Minibinder variants against a cyanobacterial DUF1997 protein

The surface covered by the binder was a run of short helices and connecting loops, together with the end of a neighboring strand, on a DUF1997 domain-containing protein from Cyanophyceae. Nothing here was measured: all structures and effects on binding are predictions.

Target sequence: MVRFTACQAVTISVPEQPLPIETYLSEPQRLVTALVDKTQVEVLGPNLFRLKIRPLKFVGLTIQPVCDIEIWLEEQTVRLRSNQCHIEGYESFNQKFSMDMQGYLVSQSTSTGKKLRGQANLRVSVDLPSVATLMPRPILVRTGNGLLNSILITLKQRLMRQLITDYCNWATADVTSQSPGSPKHSFS

Starting binder: MSEKEILKKLRKLLKKIKKLLKGDPEEEKLGKEMEEAAEKLDDKKEALEKVEVALEAVKQFKKNKKNQ

Here is the predicted structure of the unmutated complex.
Amino acid sequence: MVRFTACQAVTISVPEQPLPIETYLSEPQRLVTALVDKTQVEVLGPNLFRLKIRPLKFVGLTIQPVCDIEIWLEEQTVRLRSNQCHIEGYESFNQKFSMDMQGYLVSQSTSTGKKLRGQANLRVSVDLPSVATLMPRPILVRTGNGLLNSILITLKQRLMRQLITDYCNWATADVTSQSPGSPKHSFS
Amino acid sequence: MSEKEILKKLRKLLKKIKKLLKGDPEEEKLGKEMEEAAEKLDDKKEALEKVEVALEAVKQFKKNKKNQ
């Protein structure tokens, strides 16, 4: 049994817009669409999404993780957790594979304006195949942690760029309507 | 593959691993430990297969370190 972990945190200044970031954050499907390529997402329900990550190389193996992610709003905090995860194409790998992902995203008013704060933690436990047993544990652990960290860094970069851009576009498009209760934004 | 060919390839791959880990004393120690563990295996075909996997993991390890 080998365990890998990664954690990434972010703080982003929120541009002033006619509509509050909190209203934007209340739509989980919009958040997923801003952070993940649409071709990699299957909507299973209003708060449940299946992510098919592009094939990854780890210790000479090509793996494709498929993860069900739950996202919901709890007291103005967007929370995320993994529901289940498996590896496609390596059934023996799945017998001793587990993944746990947890995260949050929340707005915070400060003296200099609003900020978005978030954190994500990713933990993986797996028994590696016998061909990987010669690798020294420190190199194996750091290689696995590095892979998980690169995944979280990619999400962080998308949060800082794509989500903020989408928020700004959403906020200005809605203001031009001036029709309260009109459905101007939809997931697709 | 003959046993002599296996041993030649095993030595070549171990040299590649040690070269990739050169420069950091802690990493060089890990490379030496890996070499010693491979030499202790009685089955040299098994050792070769495991060292091939180790080489790919070391390459990933170094790539991830550059991206830090």

The 68-residue starting binder could not be placed on the target with confidence. Each variant was built on, and compared with, the best design up to that point, called the template.

The M34I/A37G change, in the binder's second helix, was predicted to help binding greatly. The binder now took up a defined position, with its Ile34 against target Pro136 and its Gly37 grazing target Leu134. A branched hydrocarbon side chain suits a proline ring, but neither mutation was tested alone. The pair became the template.

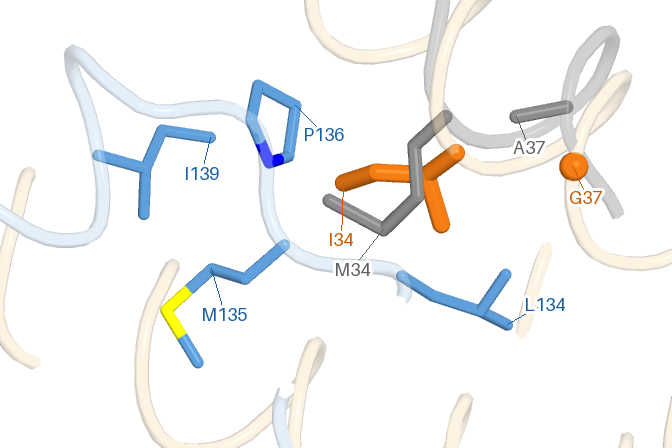
M34I/A37G near target Leu134, Met135, Pro136 and Ile139, with old side chains in gray, new ones in orange and target residues in blue. Here and below, any dashes link polar atoms that lie close in one sampled model; a bond that most other predictions lack is treated as absent in the text.

For K50L, in the third helix, predicted binding fell sharply. Binder Lys50 had laid its carbon chain against target Val131 and Leu134 and made a hydrogen bond to Thr133. Leucine cannot supply that bond, and the variant had no reliable placement. This newly docked template may have had little support to spare, and it kept its lysine.

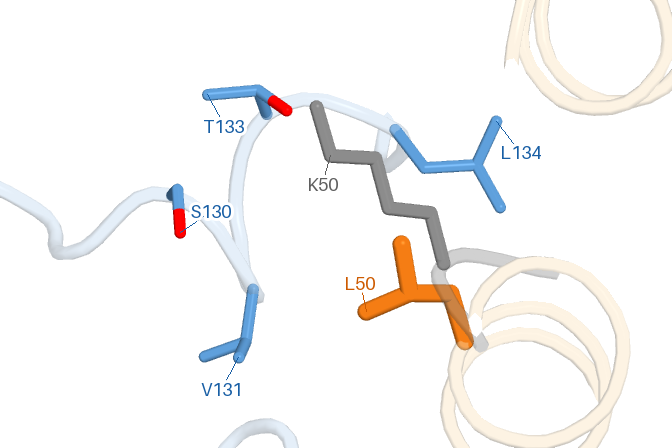
K50L beside target Ser130, Val131, Thr133 and Leu134.

The outcome of N64F was a predicted gain in binding. Near the end of the third helix, binder Asn64 had rested on target Arg142 and bonded to its backbone. Phenylalanine gave up the bond but reached across Arg142, Thr143 and Gly146, probably exploiting the flat patch that glycine leaves on a helix. Binder Gln60 also gained a hydrogen bond to the backbone of target Val59, and binder Phe61 met target Pro138. N64F was carried forward.

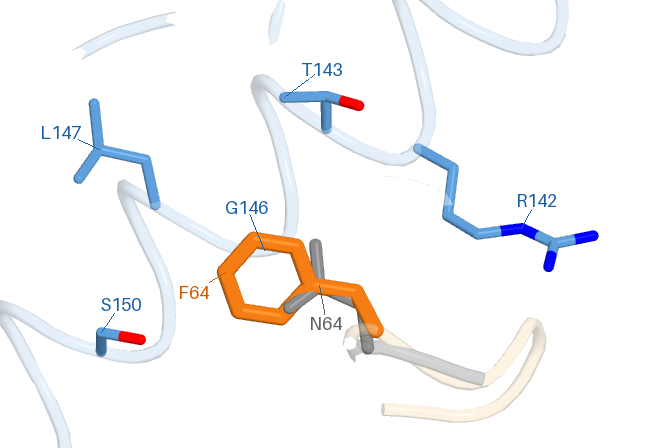
N64F with target Arg142, Thr143, Gly146, Leu147 and Ser150.

When E33S/F64A was modeled, the complex was strongly destabilized. Binder Glu33, in the second helix, had leaned on target Pro136, which serine hardly reached. Alanine at binder position 64 only brushed target Arg142 and Gly146. Both truncations removed packing, so both may have contributed, and the pair was dropped.

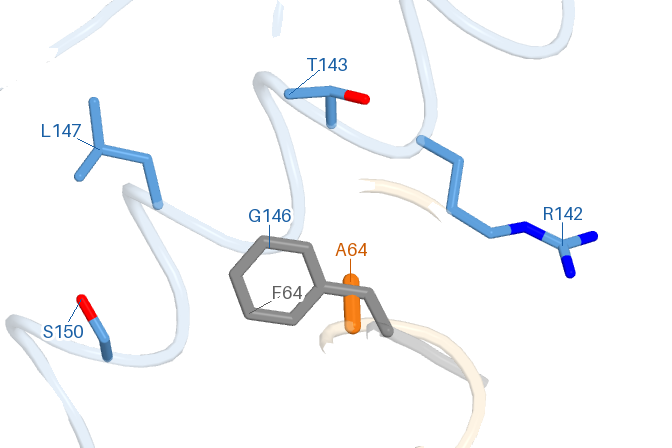
F64A with target Arg142, Thr143, Gly146, Leu147 and Ser150.

For E33D/A47L, the computed verdict was a loss. Aspartate kept the charge but, being one carbon shorter, nearly lost touch with target Pro136. Binder Leu47, in the third helix, engaged target Leu134 no better than alanine had. Although binder Ile34 picked up Leu134, the hydrogen bond from the binder's Ala57 backbone to target Thr143 disappeared, as did the contact of binder Phe61 with Pro138. The template stood.

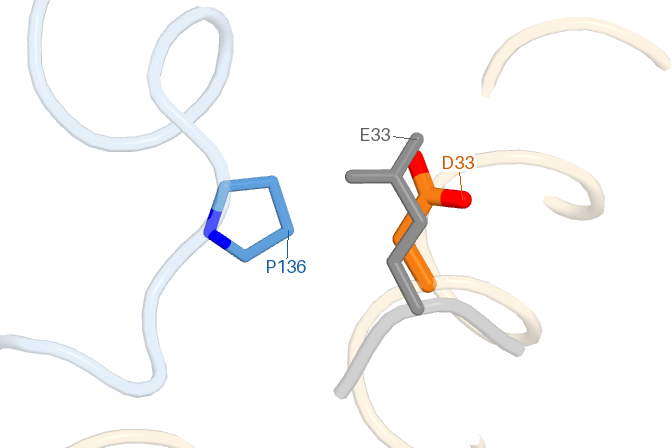
E33D next to target Pro136.

The L30D/F61M change was predicted to hurt binding badly. Binder Leu30, in the second helix, had sat on target Pro136, Pro138 and Ile139. Aspartate occupied the same spot, presumably at the cost of burying a charge against nonpolar groups. In the third helix, binder Met61 held target Ile139 and Arg142 but let go of Pro138. Neither mutation was kept.

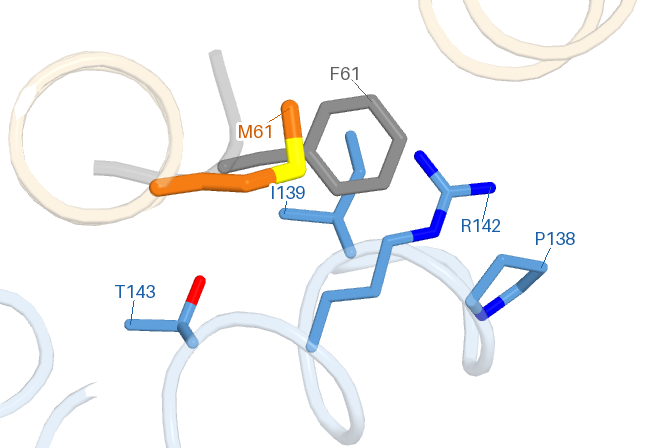
F61M among target Pro138, Ile139, Arg142 and Thr143.

With E33F/K66W, predicted binding decreased. Binder Phe33 still lay on target Pro136, whereas Trp66, in the binder's tail, had no lasting contact where lysine had skimmed target Arg142. The bond from the binder's Ala57 backbone to target Thr143 was again lost. The aromatic rings found no new partners, and the pair was set aside.

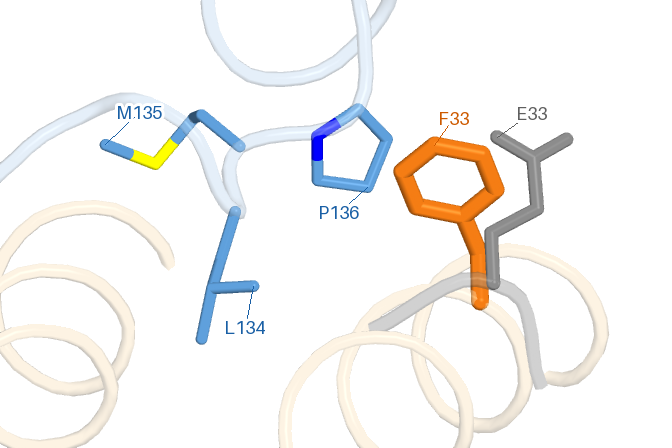
E33F near target Leu134, Met135 and Pro136.

The outcome of L30S was a predicted loss of binding. Serine stayed on target Pro136 and Ile139 but fell short of Pro138. Binder Leu21 gained Ile139, but the binder's Glu33 and Phe61 left their respective prolines and its Ala57 lost the bond to Thr143. As a lone mutation, this suggested that nonpolar bulk at position 30 helped seat both helices, and leucine stayed.

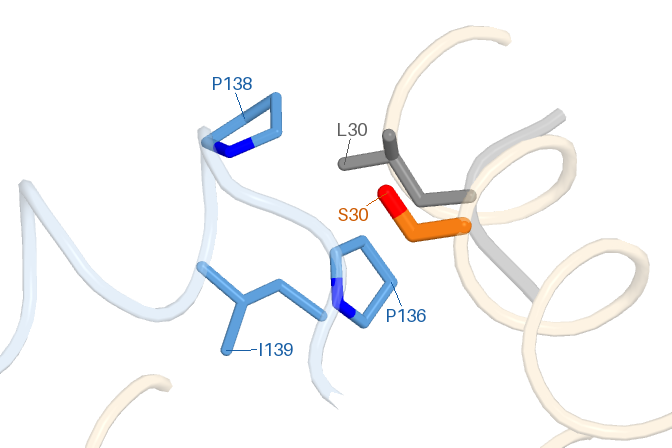
L30S against target Pro136, Pro138 and Ile139.

When G37R/A57T was modeled, the complex was stabilized. Where glycine had offered almost nothing, binder Arg37 lay along target Leu134 and hydrogen-bonded to the backbone of Thr133 and Met135, a natural role for a long hydrogen-bond donor. In the third helix, binder Thr57 packed against target Met135 and Thr143, giving up alanine's contact with Val59 and its backbone bond to Thr143. Binder Val53 and Ala54 gained target Gly60 and Met135, respectively, while the contacts that Gln60 and Phe61 had acquired with N64F lapsed. Both mutations entered the template, their separate shares unknown.

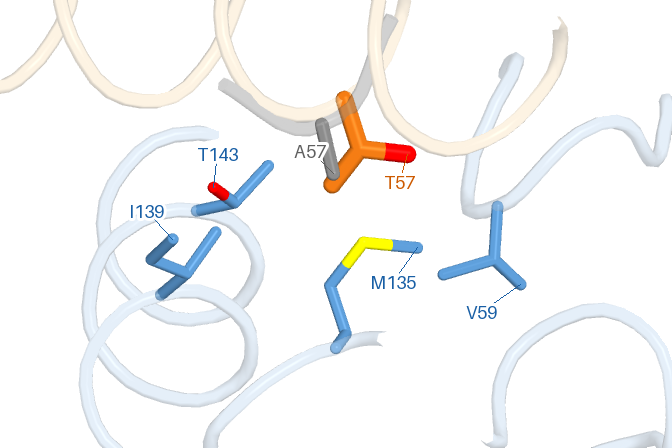
A57T among target Val59, Met135, Ile139 and Thr143.

For L41Q/N67S, the computed verdict was neutral. Binder Gln41, in the loop after the second helix, met target Leu134 more fully than leucine had, with no evident benefit. Tail position 67 had no persistent contact before or after. The template was unchanged.

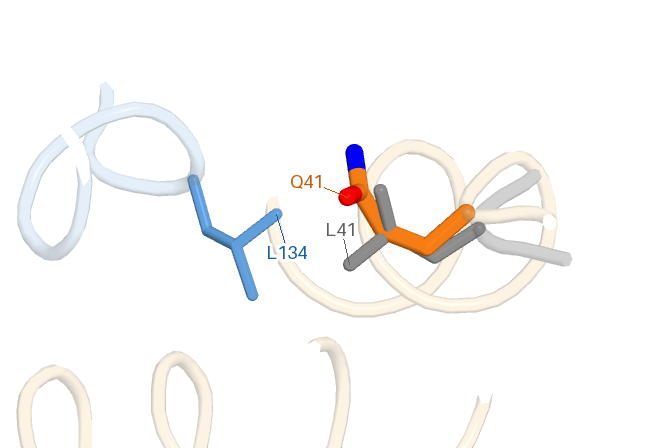
L41Q beside target Leu134.

The L21M/R37Q change was predicted to be about neutral for binding. Binder Met21, in the first helix, settled onto target Ile139, which leucine had only grazed. Binder Gln37 lost arginine's hydrogen bonds and most of its contact with target Leu134. Either the effects canceled or those bonds mattered less than they appeared to. The pair was not adopted.

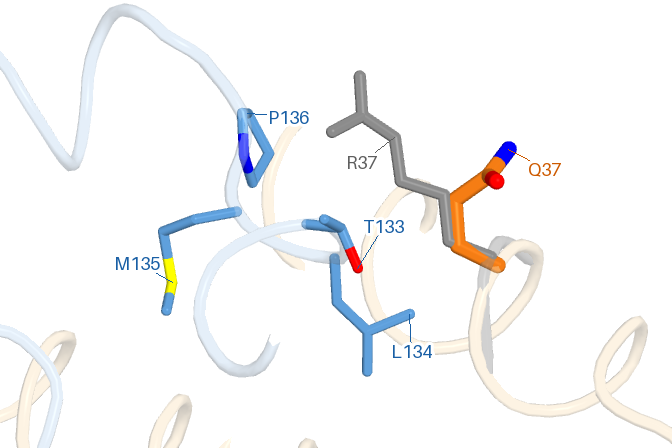
R37Q near target Thr133, Leu134, Met135 and Pro136.

For K50M/F64S, predicted binding went down. Binder Met50 preserved the packing on target Val131 and Leu134 without the bond to Thr133. Binder Phe64 had by now been covering target Thr143, Gly146 and Leu147, and serine made only glancing contact with that helix. The salt bridge from binder Glu27 to target Arg142 also vanished. Shrinking position 64 had again accompanied a loss, though not in isolation, and the variant was discarded.

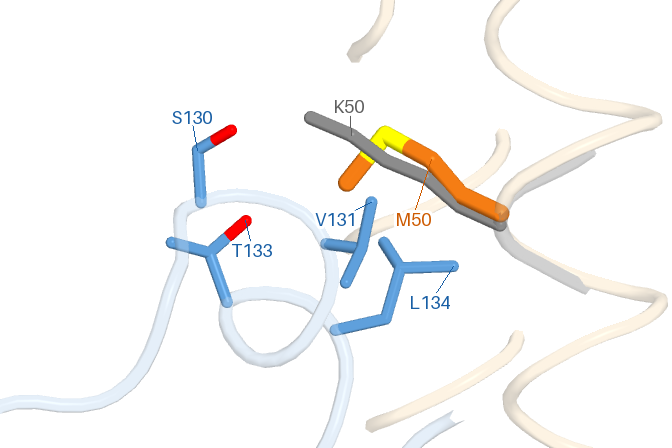
K50M beside target Ser130, Val131, Thr133 and Leu134.

The outcome of F61M alone was no real change in predicted binding. Methionine covered target Ile139 and Arg142 as phenylalanine had, while binder Glu26 gained a salt bridge to Arg142 and binder Val58 reached Ile139. This tolerance pointed to L30D as the likelier cause of the L30D/F61M loss, although the templates differed. Phe61 was retained.

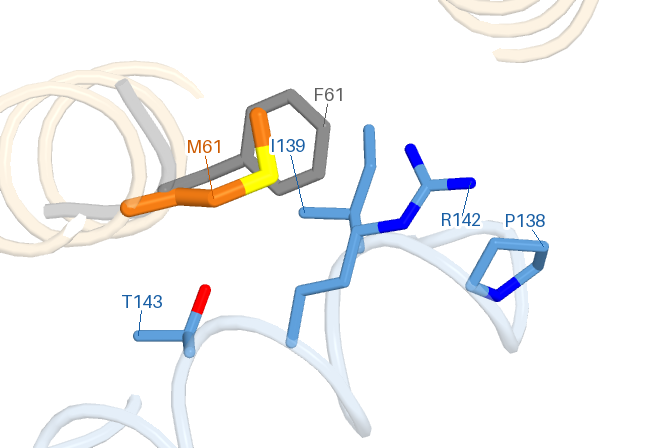
F61M among target Pro138, Ile139, Arg142 and Thr143.

When K50L/F61M was modeled, the complex was essentially unaffected. Binder Leu50 packed on target Val131 and Leu134 without bonding to Thr133, and binder Met61 behaved as before. K50L had undone the docking of an earlier template, so the interface had perhaps since gained enough support to do without the lysine's bond. The template remained the same.

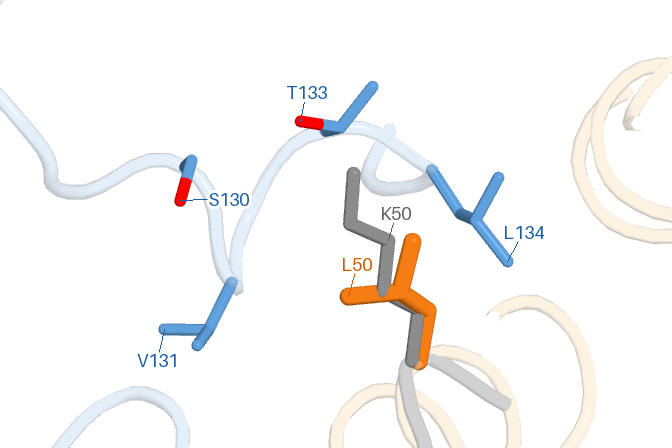
K50L with target Ser130, Val131, Thr133 and Leu134.

For F61Y/K66R, the computed verdict was neutral. Binder Tyr61 kept the contacts with target Ile139 and Arg142, its hydroxyl finding no partner on the target, and binder Arg66 made no steady contact. Binder Glu27 lost its salt bridge, while target Met135 traded binder Ala54 for Ile34. Neither mutation was carried forward.

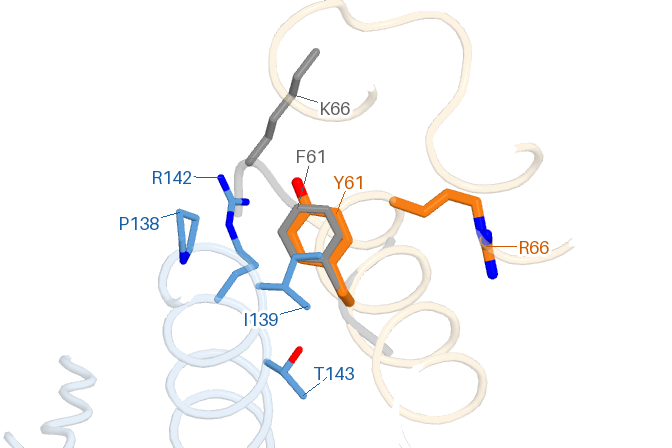
F61Y/K66R with target Pro138, Ile139, Arg142 and Thr143.

The L41F/Q60E change was predicted to hurt binding. Binder Phe41 gained packing on target Leu134. In the third helix, binder Gln60 had been resting on target Thr143 and bonding to the backbone of target Lys57, whereas glutamate lost the bond and scarcely met Thr143. Glutamate lacks the amide's hydrogen-bond donor, a plausible explanation, though L41F could also have contributed. The pair was dropped.

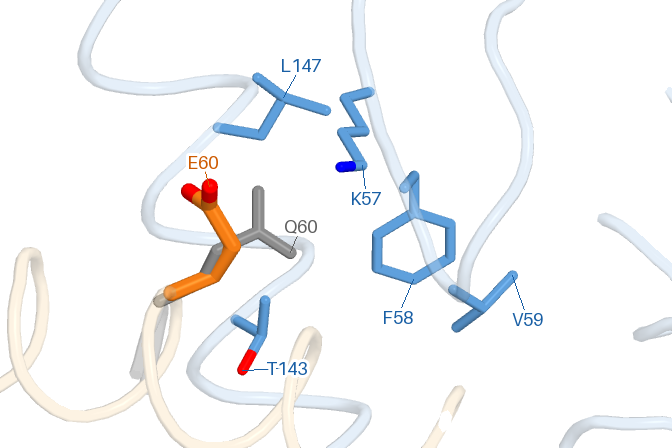
Q60E near target Lys57, Phe58, Val59, Thr143 and Leu147.

The best design overall was the G37R/A57T variant, which differed from the start by M34I/A37R/A57T/N64F. It had a confidently modeled interface and far better predicted binding than the starting binder.

Final binder: MSEKEILKKLRKLLKKIKKLLKGDPEEEKLGKEIEERAEKLDDKKEALEKVEVALETVKQFKKFKKNQ

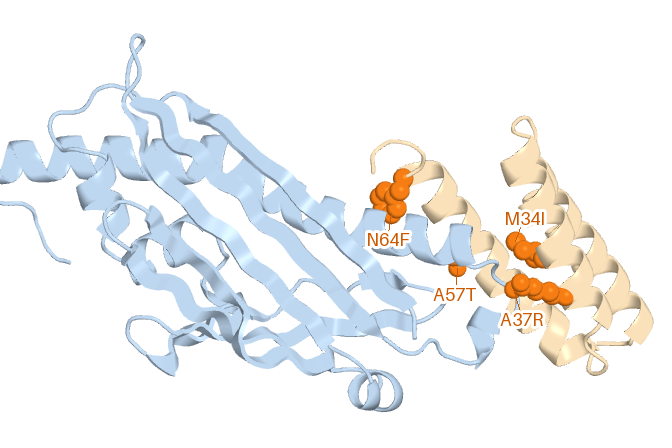
The final complex, with the target in pale blue, the binder in pale orange and side chains that differ from the start as orange spheres.

The predictions favored nonpolar cover for target Pro136, Pro138 and Ile139, supplied by binder Leu30 and Ile34, with Glu33 alongside. They also favored a large ring at binder position 64 over target Thr143, Gly146 and Leu147. These were the best-supported choices at 30 and 64, since single mutations tested both. Binder Val53, Ala54 and Thr57 filled the middle with compact side chains against target Val59, Gly60, Val131 and Met135, and position 61 accepted phenylalanine, methionine or tyrosine over target Ile139 and Arg142.

Around that packing, the preferred design placed long hydrogen-bond donors at binder positions 37, 50 and 60, and paired binder Glu27 with target Arg142, although the bonds from 27, 37 and 50 were each absent in some neutral variant. The predictions argued against small or charged residues at 30 and, on the evidence of paired mutations only, against shrinking 64, replacing Glu33 or putting an acid at 60. Variants with changes at binder positions 41, 47, 66 and 67 brought no predicted gain.